# Design review: a nanobody against ribosomal protein eS24

The target is eS24, a protein of the small ribosomal subunit, from Nanoarchaeota.

Target sequence, possibly a single domain: MDIKILERRENKLLNREEVYAIADHRGEPTPKREDIKKKVAAMIGKSEDLIVVLKIISSYGLQRSKVILHVYNSKEDMMKVEPKYILKRNKIIQ

The site spans strands (including E7, R9, R16, Y20, L54 and K55), loop residues L13, L14 and P83, and a basic helical patch where K80, K84 and R89 accompany Y85.

Starting nanobody sequence: EVQLVESGGGLVQAGGSLRLSCVASGIPSLSDDVAWYRQPPGNERDWVATIDDGELHYADSVKGRFTVSRDNAKNTLYLQMNSLEPEDTATYYCWDEEHNIWGQGTLVTVSS

Predicted starting complex, target first:
Amino acid sequence: MDIKILERRENKLLNREEVYAIADHRGEPTPKREDIKKKVAAMIGKSEDLIVVLKIISSYGLQRSKVILHVYNSKEDMMKVEPKYILKRNKIIQ
Amino acid sequence: EVQLVESGGGLVQAGGSLRLSCVASGIPSLSDDVAWYRQPPGNERDWVATIDDGELHYADSVKGRFTVSRDNAKNTLYLQMNSLEPEDTATYYCWDEEHNIWGQGTLVTVSS
Repeated sequence: MDIKILERRENKLLNREEVYAIADHRGEPTPKREDIKKKVAAMIGKSEDLIVVLKIISSYGLQRSKVILHVYNSKEDMMKVEPKYILKRNKIIQ
Repeated sequence: EVQLVESGGGLVQAGGSLRLSCVASGIPSLSDDVAWYRQPPGNERDWVATIDDGELHYADSVKGRFTVSRDNAKNTLYLQMNSLEPEDTATYYCWDEEHNIWGQGTLVTVSS
């Protein structure tokens, strides 16, 4: 799968970065959050532990997905503001 | 100009109820991902409740007492707050994820 980062916006009020990306996964099923997290971490030079995949919006017939991510400066900042259900989806808690 | 405007805040006694509204203007509709956050005095913003593609999610501290809803025809997000406690005192903000915009906030004060 190939990832293209479209936009990165700072959210100063939540002390995080909003990242908008496209995942091109030709010949593959929709990518898992963990695979997207690993690839984006490598691309932006951040630890996987500081990245949350918020949403994967797939177009099955197009083999492309829109991805929204949150990138934090610390685990403490993440645990403070990220909704628990998102942390569970990302297997950060439970 | 894209704006989110919260209203419905005020002073209420513990055990009381308030309904907050967040009206969007300058956009055709609120996104599918909208949320309420709150900022207690002297603290940072905390997540309260989210609508995520029609799924409702709540912080543990408000679950069972608060209800998030939306009216797409009015381009409005709501927060019904019941059984209010003094620790619910905060400025409440609405957040639209895809538009990346905040409202200006509405103050809720819960007296003991």

Numbering runs sequentially along each chain, without an antibody scheme. All structures and binding outcomes here come from prediction, not measurement. Each variant modifies the working design, the best so far.

## 1. E97→D

Binder E97, in CDR3, forms a salt bridge with target R16, hydrogen-bonds to H70 and touches L54, but lies near the like-charged E18. Predicted affinity decreases sharply with aspartate, and no reliable pose emerges. The shorter acid may lose its partners while still being repelled.

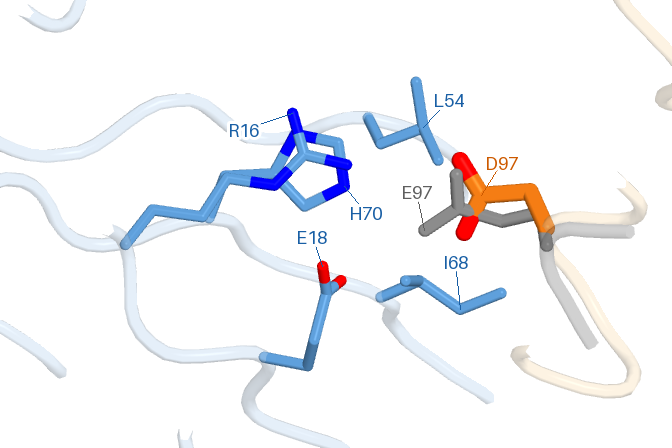
E97→D near target R16, E18, L54 and H70, with the old side chain gray, the new one orange and target residues blue. The close-ups each come from a single predicted structure, whose polar contacts are dashed; the description keeps to bonds found in a majority of the models.

## 2. D52→E + H57→W + E97→V

In CDR2, D52 pairs with target K55 and R89, and both D52 and H57 touch target Y85. Binder E97 pairs with target R16. Computed binding holds about level, so the starting design stays.

Binder E52 keeps only target R89, W57 rests on target Y85, and V97 meets target L54. Contacts also shift elsewhere, so gains and losses may cancel.

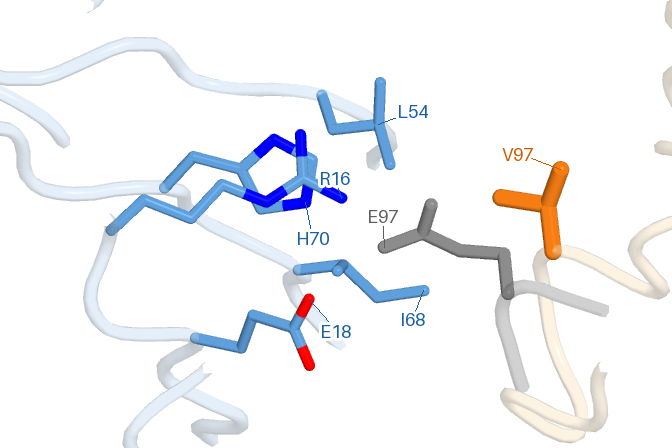
E97→V beside target R16, E18, L54 and H70.

## 3. D33→F + E98→I + N100→R

D33, in CDR1, forms a salt bridge with target K55. In CDR3, E98 grazes target R9 and N100 lies against it. The result is a predicted gain, and all three edits enter the working design.

F33 covers target L54 and K55, while I98 only brushes target Y20 and I68. R100 pairs with target E7 and touches Y20 and R9, despite the latter's like charge. Added nonpolar contact and the new salt bridge plausibly help, but this variant cannot separate them.

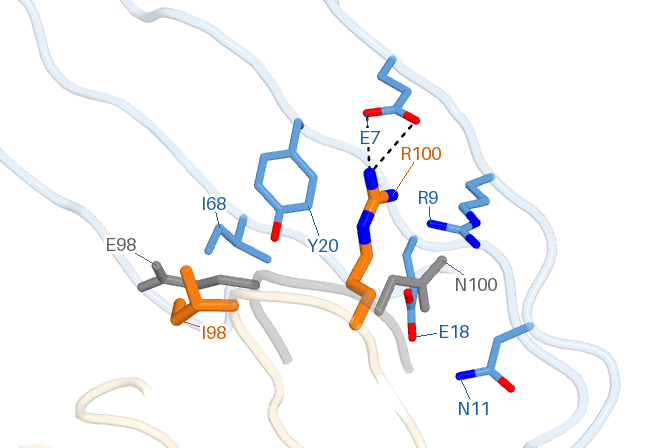
N100→R and E98→I with target E7, R9, Y20 and I68.

## 4. D52→N + E55→H + R100→D

Each old residue makes a charge pair: D52 with target K55 and R89, E55 with target R89, and R100 with target E7. Computed binding goes down steeply, and the edits are dropped. The nanobody cannot be placed with confidence, probably because so much charge complementarity disappears together.

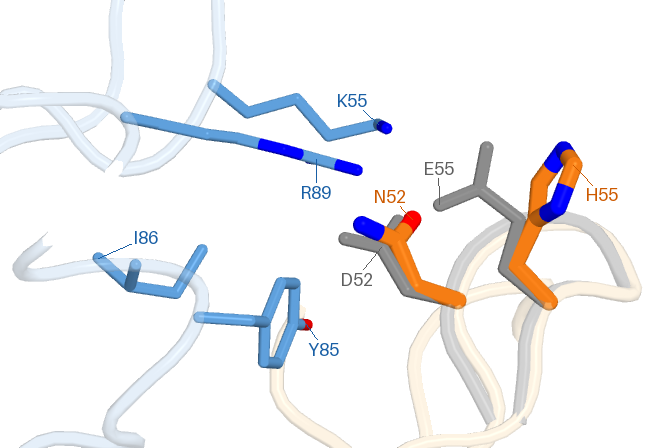
D52→N and E55→H, laid onto the earlier design's pose, near target K55, Y85 and R89.

## 5. H57→W

Binder H57 rests against target Y85. With tryptophan, predicted affinity is essentially unchanged, and histidine stays. The larger ring meets the same tyrosine and apparently adds nothing useful.

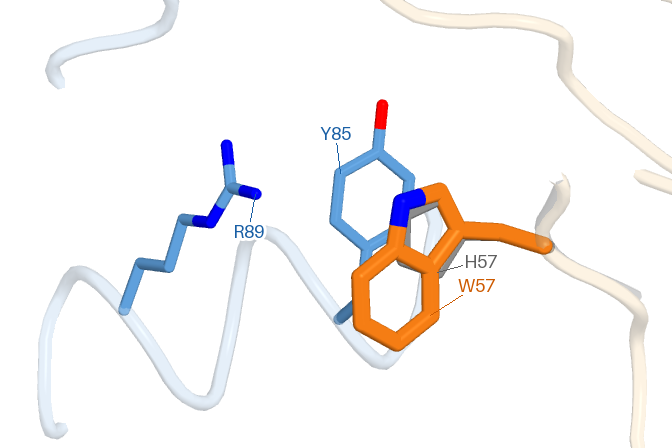
H57→W beside target Y85 and R89.

## 6. E97→V

Binder E97 still engages target R16, H70 and L54, close to E18. Predicted affinity increases, and V97 joins the working design.

Valine only skims target L54, and framework residues Y37 and W102 lose contact with target L14 and L13, respectively. The benefit may come from removing a charge that sits near target E18 and is costly to strip of water. That would also fit the loss with aspartate, which keeps the charge.

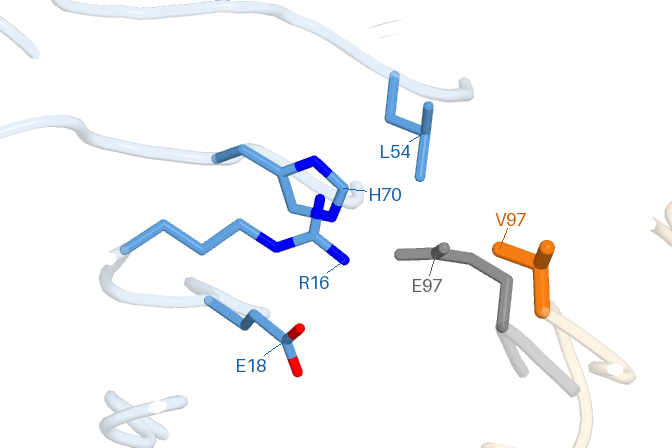
E97→V among target R16, E18, L54 and H70.

## 7. H57→W

With V97 now in place, binder H57 still touches target Y85. Computed binding shows no real change, and the edit is not kept. Tryptophan again reproduces the existing contact, suggesting that ring size matters little here.

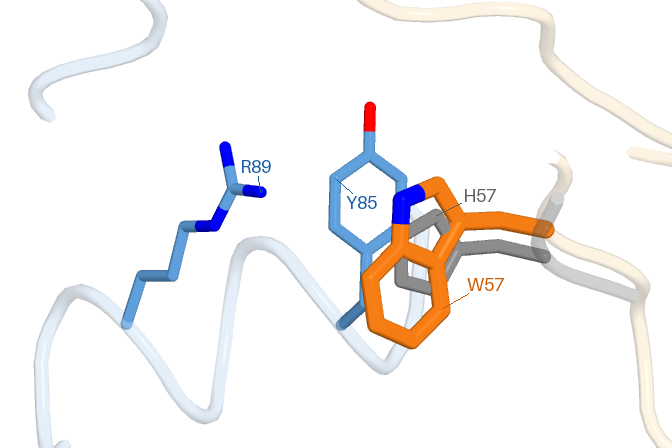
H57→W with target Y85 and R89.

## 8. F33→Y

Binder F33 lies across target L54 and K55, and tyrosine adds a hydroxyl to its ring. A large predicted loss follows, so F33 remains.

Y33 keeps that packing and adds a hydrogen bond to target Y85, while binder D52 loses its packing against Y85. The hydroxyl may disturb this cluster, although the contacts hardly explain so large a loss.

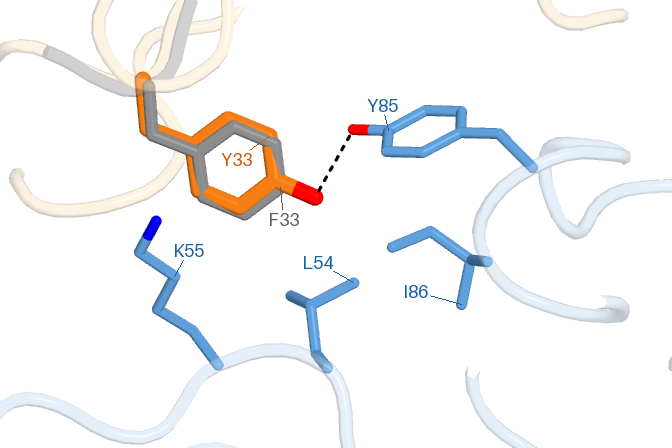
F33→Y near target L54, K55, Y85 and I86.

## 9. R100→N

Binder R100 pairs with target E7 and leans on Y20, near R9. Restoring the starting asparagine makes computed binding go down, so arginine stays. N100 retains only the contact with target Y20, which suggests that the salt bridge outweighs any repulsion from target R9.

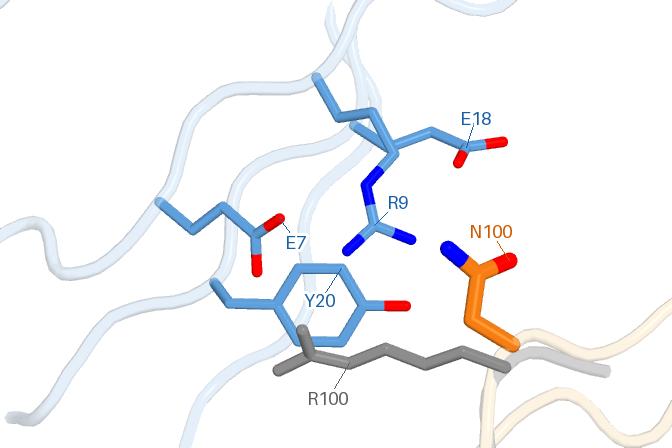
R100→N beside target E7, R9 and Y20.

## 10. D52→E

Binder D52 bridges target K55 and R89, and both touches and hydrogen-bonds to Y85. Computed binding goes up, and the working design takes E52.

Glutamate keeps the salt bridges and hydrogen bond but gives up the packing, and binder E55 no longer pairs with target R89. Extra reach may improve the geometry, though the contacts do not show why. The same edit brings no net gain within variant 2, so its surroundings seem to matter.

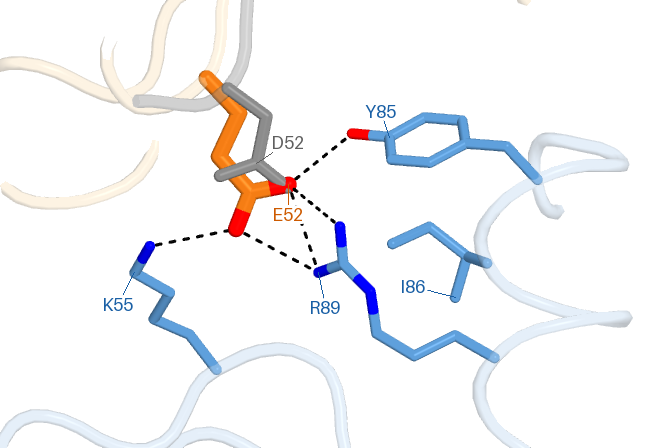
D52→E with target K55, Y85 and R89.

## 11. D53→T

D53, in CDR2, also forms a salt bridge with target K55. Predicted affinity decreases, and aspartate is retained. Neutral threonine scarcely reaches the lysine, so the missing charge pair is the likely cost.

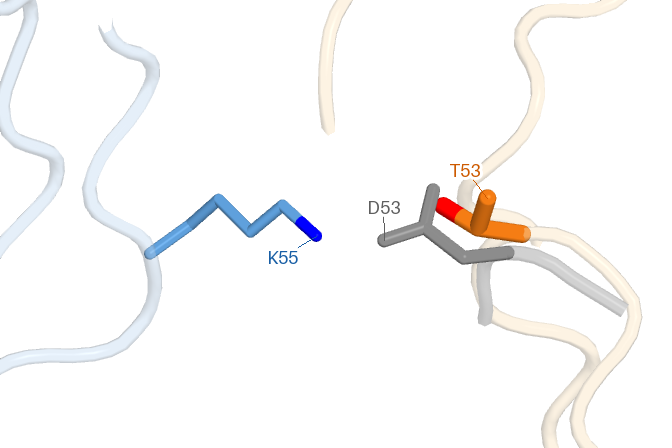
D53→T beside target K55.

## 12. E52→W

Binder E52 links target K55, R89 and Y85. Tryptophan brings a large predicted loss and is discarded. No trustworthy pose results; a bulky neutral ring cannot replace the salt bridges and may also crowd the site.

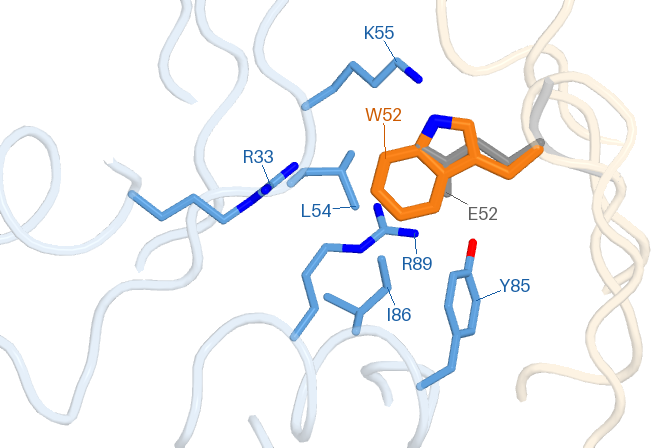
E52→W, laid onto the earlier design's pose, near target K55, Y85, I86 and R89.

## 13. F33→D + T50→V + R100→H

F33 contacts target L54 and K55, T50 in CDR2 touches target Y85, and R100 pairs with target E7. Predicted affinity decreases greatly, and none of the edits is kept.

D33 regains its bridge to target K55, and V50 still meets target Y85. H100 hydrogen-bonds to target Y20 and, through a backbone contact, R9, but has no bridge to E7. Binder E44 also loses target K80, and E52 its hydrogen bond to target Y85. Losing F33 and R100 probably contributes, but the effects are entangled.

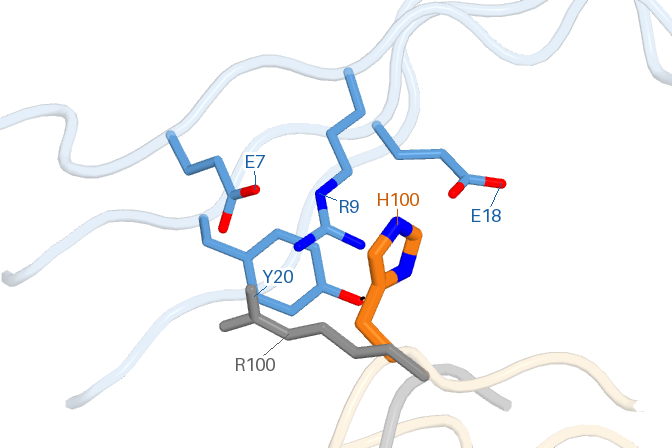
R100→H among target E7, R9 and Y20.

## 14. F33→R

Binder F33 presents a nonpolar face to target L54 and K55. With arginine, computed binding goes far down, leaving the working design as it is. The pose becomes uncertain, plausibly because a positive charge now sits beside target K55.

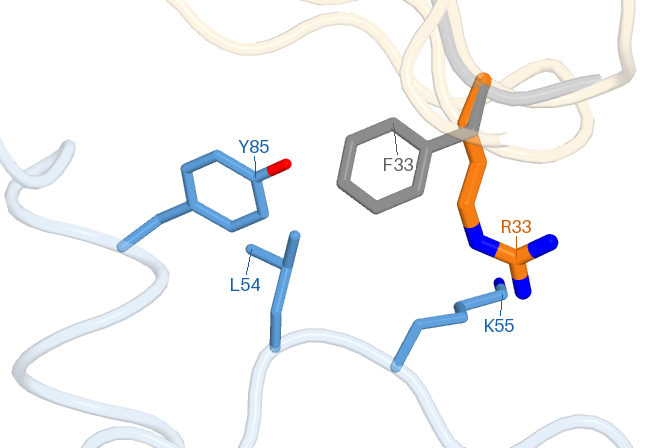
F33→R, laid onto the earlier design's pose, with target L54, K55 and Y85.

## 15. R100→D

Binder R100 sits by the oppositely charged target residues E7 and R9, touching Y20. Reversing its charge causes a large predicted loss, and R100 stays.

D100 pairs with target R9 and hydrogen-bonds to Y20, so the contacts alone do not explain the drop. A short acid may be poorly suited to the neighborhood of target E7, and it offers the tyrosine less surface.

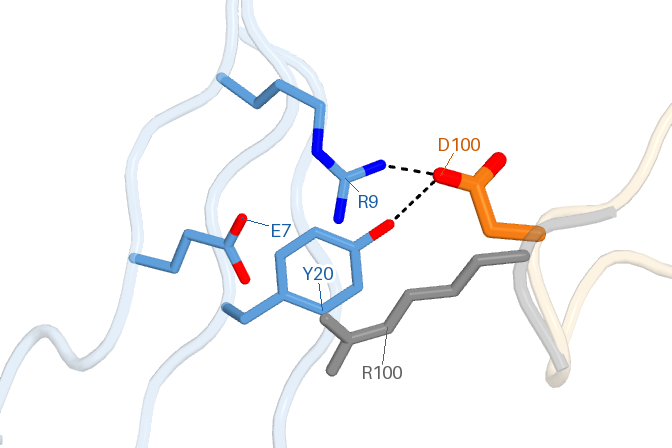
R100→D near target E7, R9 and Y20.

## 16. F33→W + T50→A + D53→G

F33 rests on target L54 and K55, T50 meets target Y85, and D53 pairs with target K55. Computed binding goes down heavily, and the variant is set aside. Without a dependable pose, the cause is open: crowding by tryptophan, lost packing and the missing acid could all contribute.

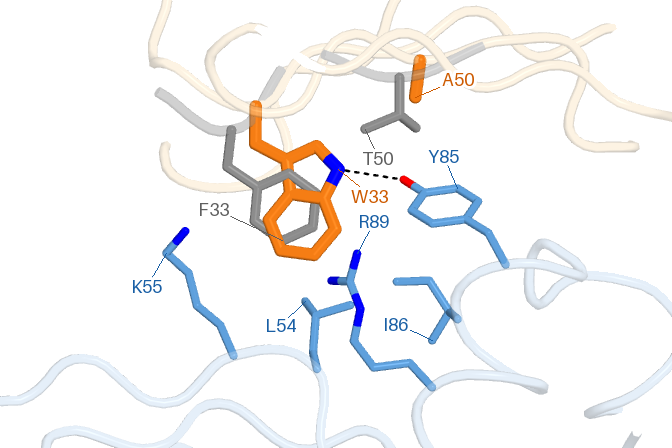
F33→W and T50→A with target L54, K55 and Y85.

## The final design

The best design is variant 10, carrying D33→F + D52→E + E97→V + E98→I + N100→R. Its modelled interface is confident, and its predicted gain over the start is large.

Final sequence: EVQLVESGGGLVQAGGSLRLSCVASGIPSLSDFVAWYRQPPGNERDWVATIEDGELHYADSVKGRFTVSRDNAKNTLYLQMNSLEPEDTATYYCWDVIHRIWGQGTLVTVSS

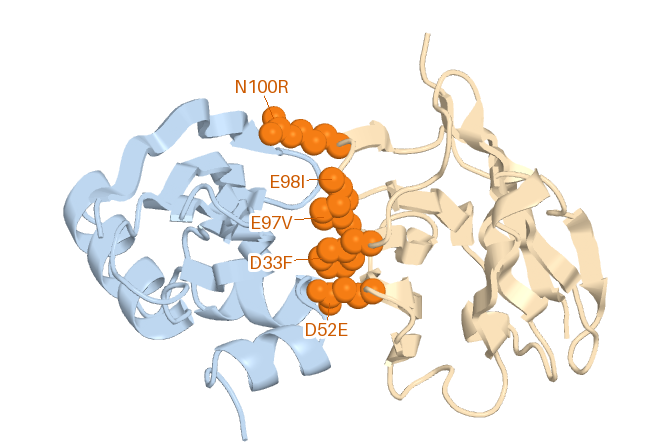
The final complex, with the target pale blue, the binder pale orange and side chains that differ from the start as orange spheres.

## What this target wants

The predictions favor acids in CDR2: glutamate at binder position 52 for target K55, R89 and Y85, and aspartate at 53 for target K55. They favor phenylalanine at 33, against target L54 and K55, and arginine at 100, reaching target E7 and Y20. At binder position 97, valine is preferred to either acid. The role of binder I98 is never isolated, and position 57 accepts histidine or tryptophan.

The framework supplies further modelled contacts, untested by edits: E44 and D60 pair with target K80 and K84, W47 meets target P83 and Y85, and R45 and W102 touch target L14.

The predictions disfavor tyrosine or arginine at binder position 33, tryptophan at 52, threonine at 53, aspartate at 97, and asparagine or especially aspartate at 100. A new hydrogen bond or salt bridge does not by itself ensure a predicted gain.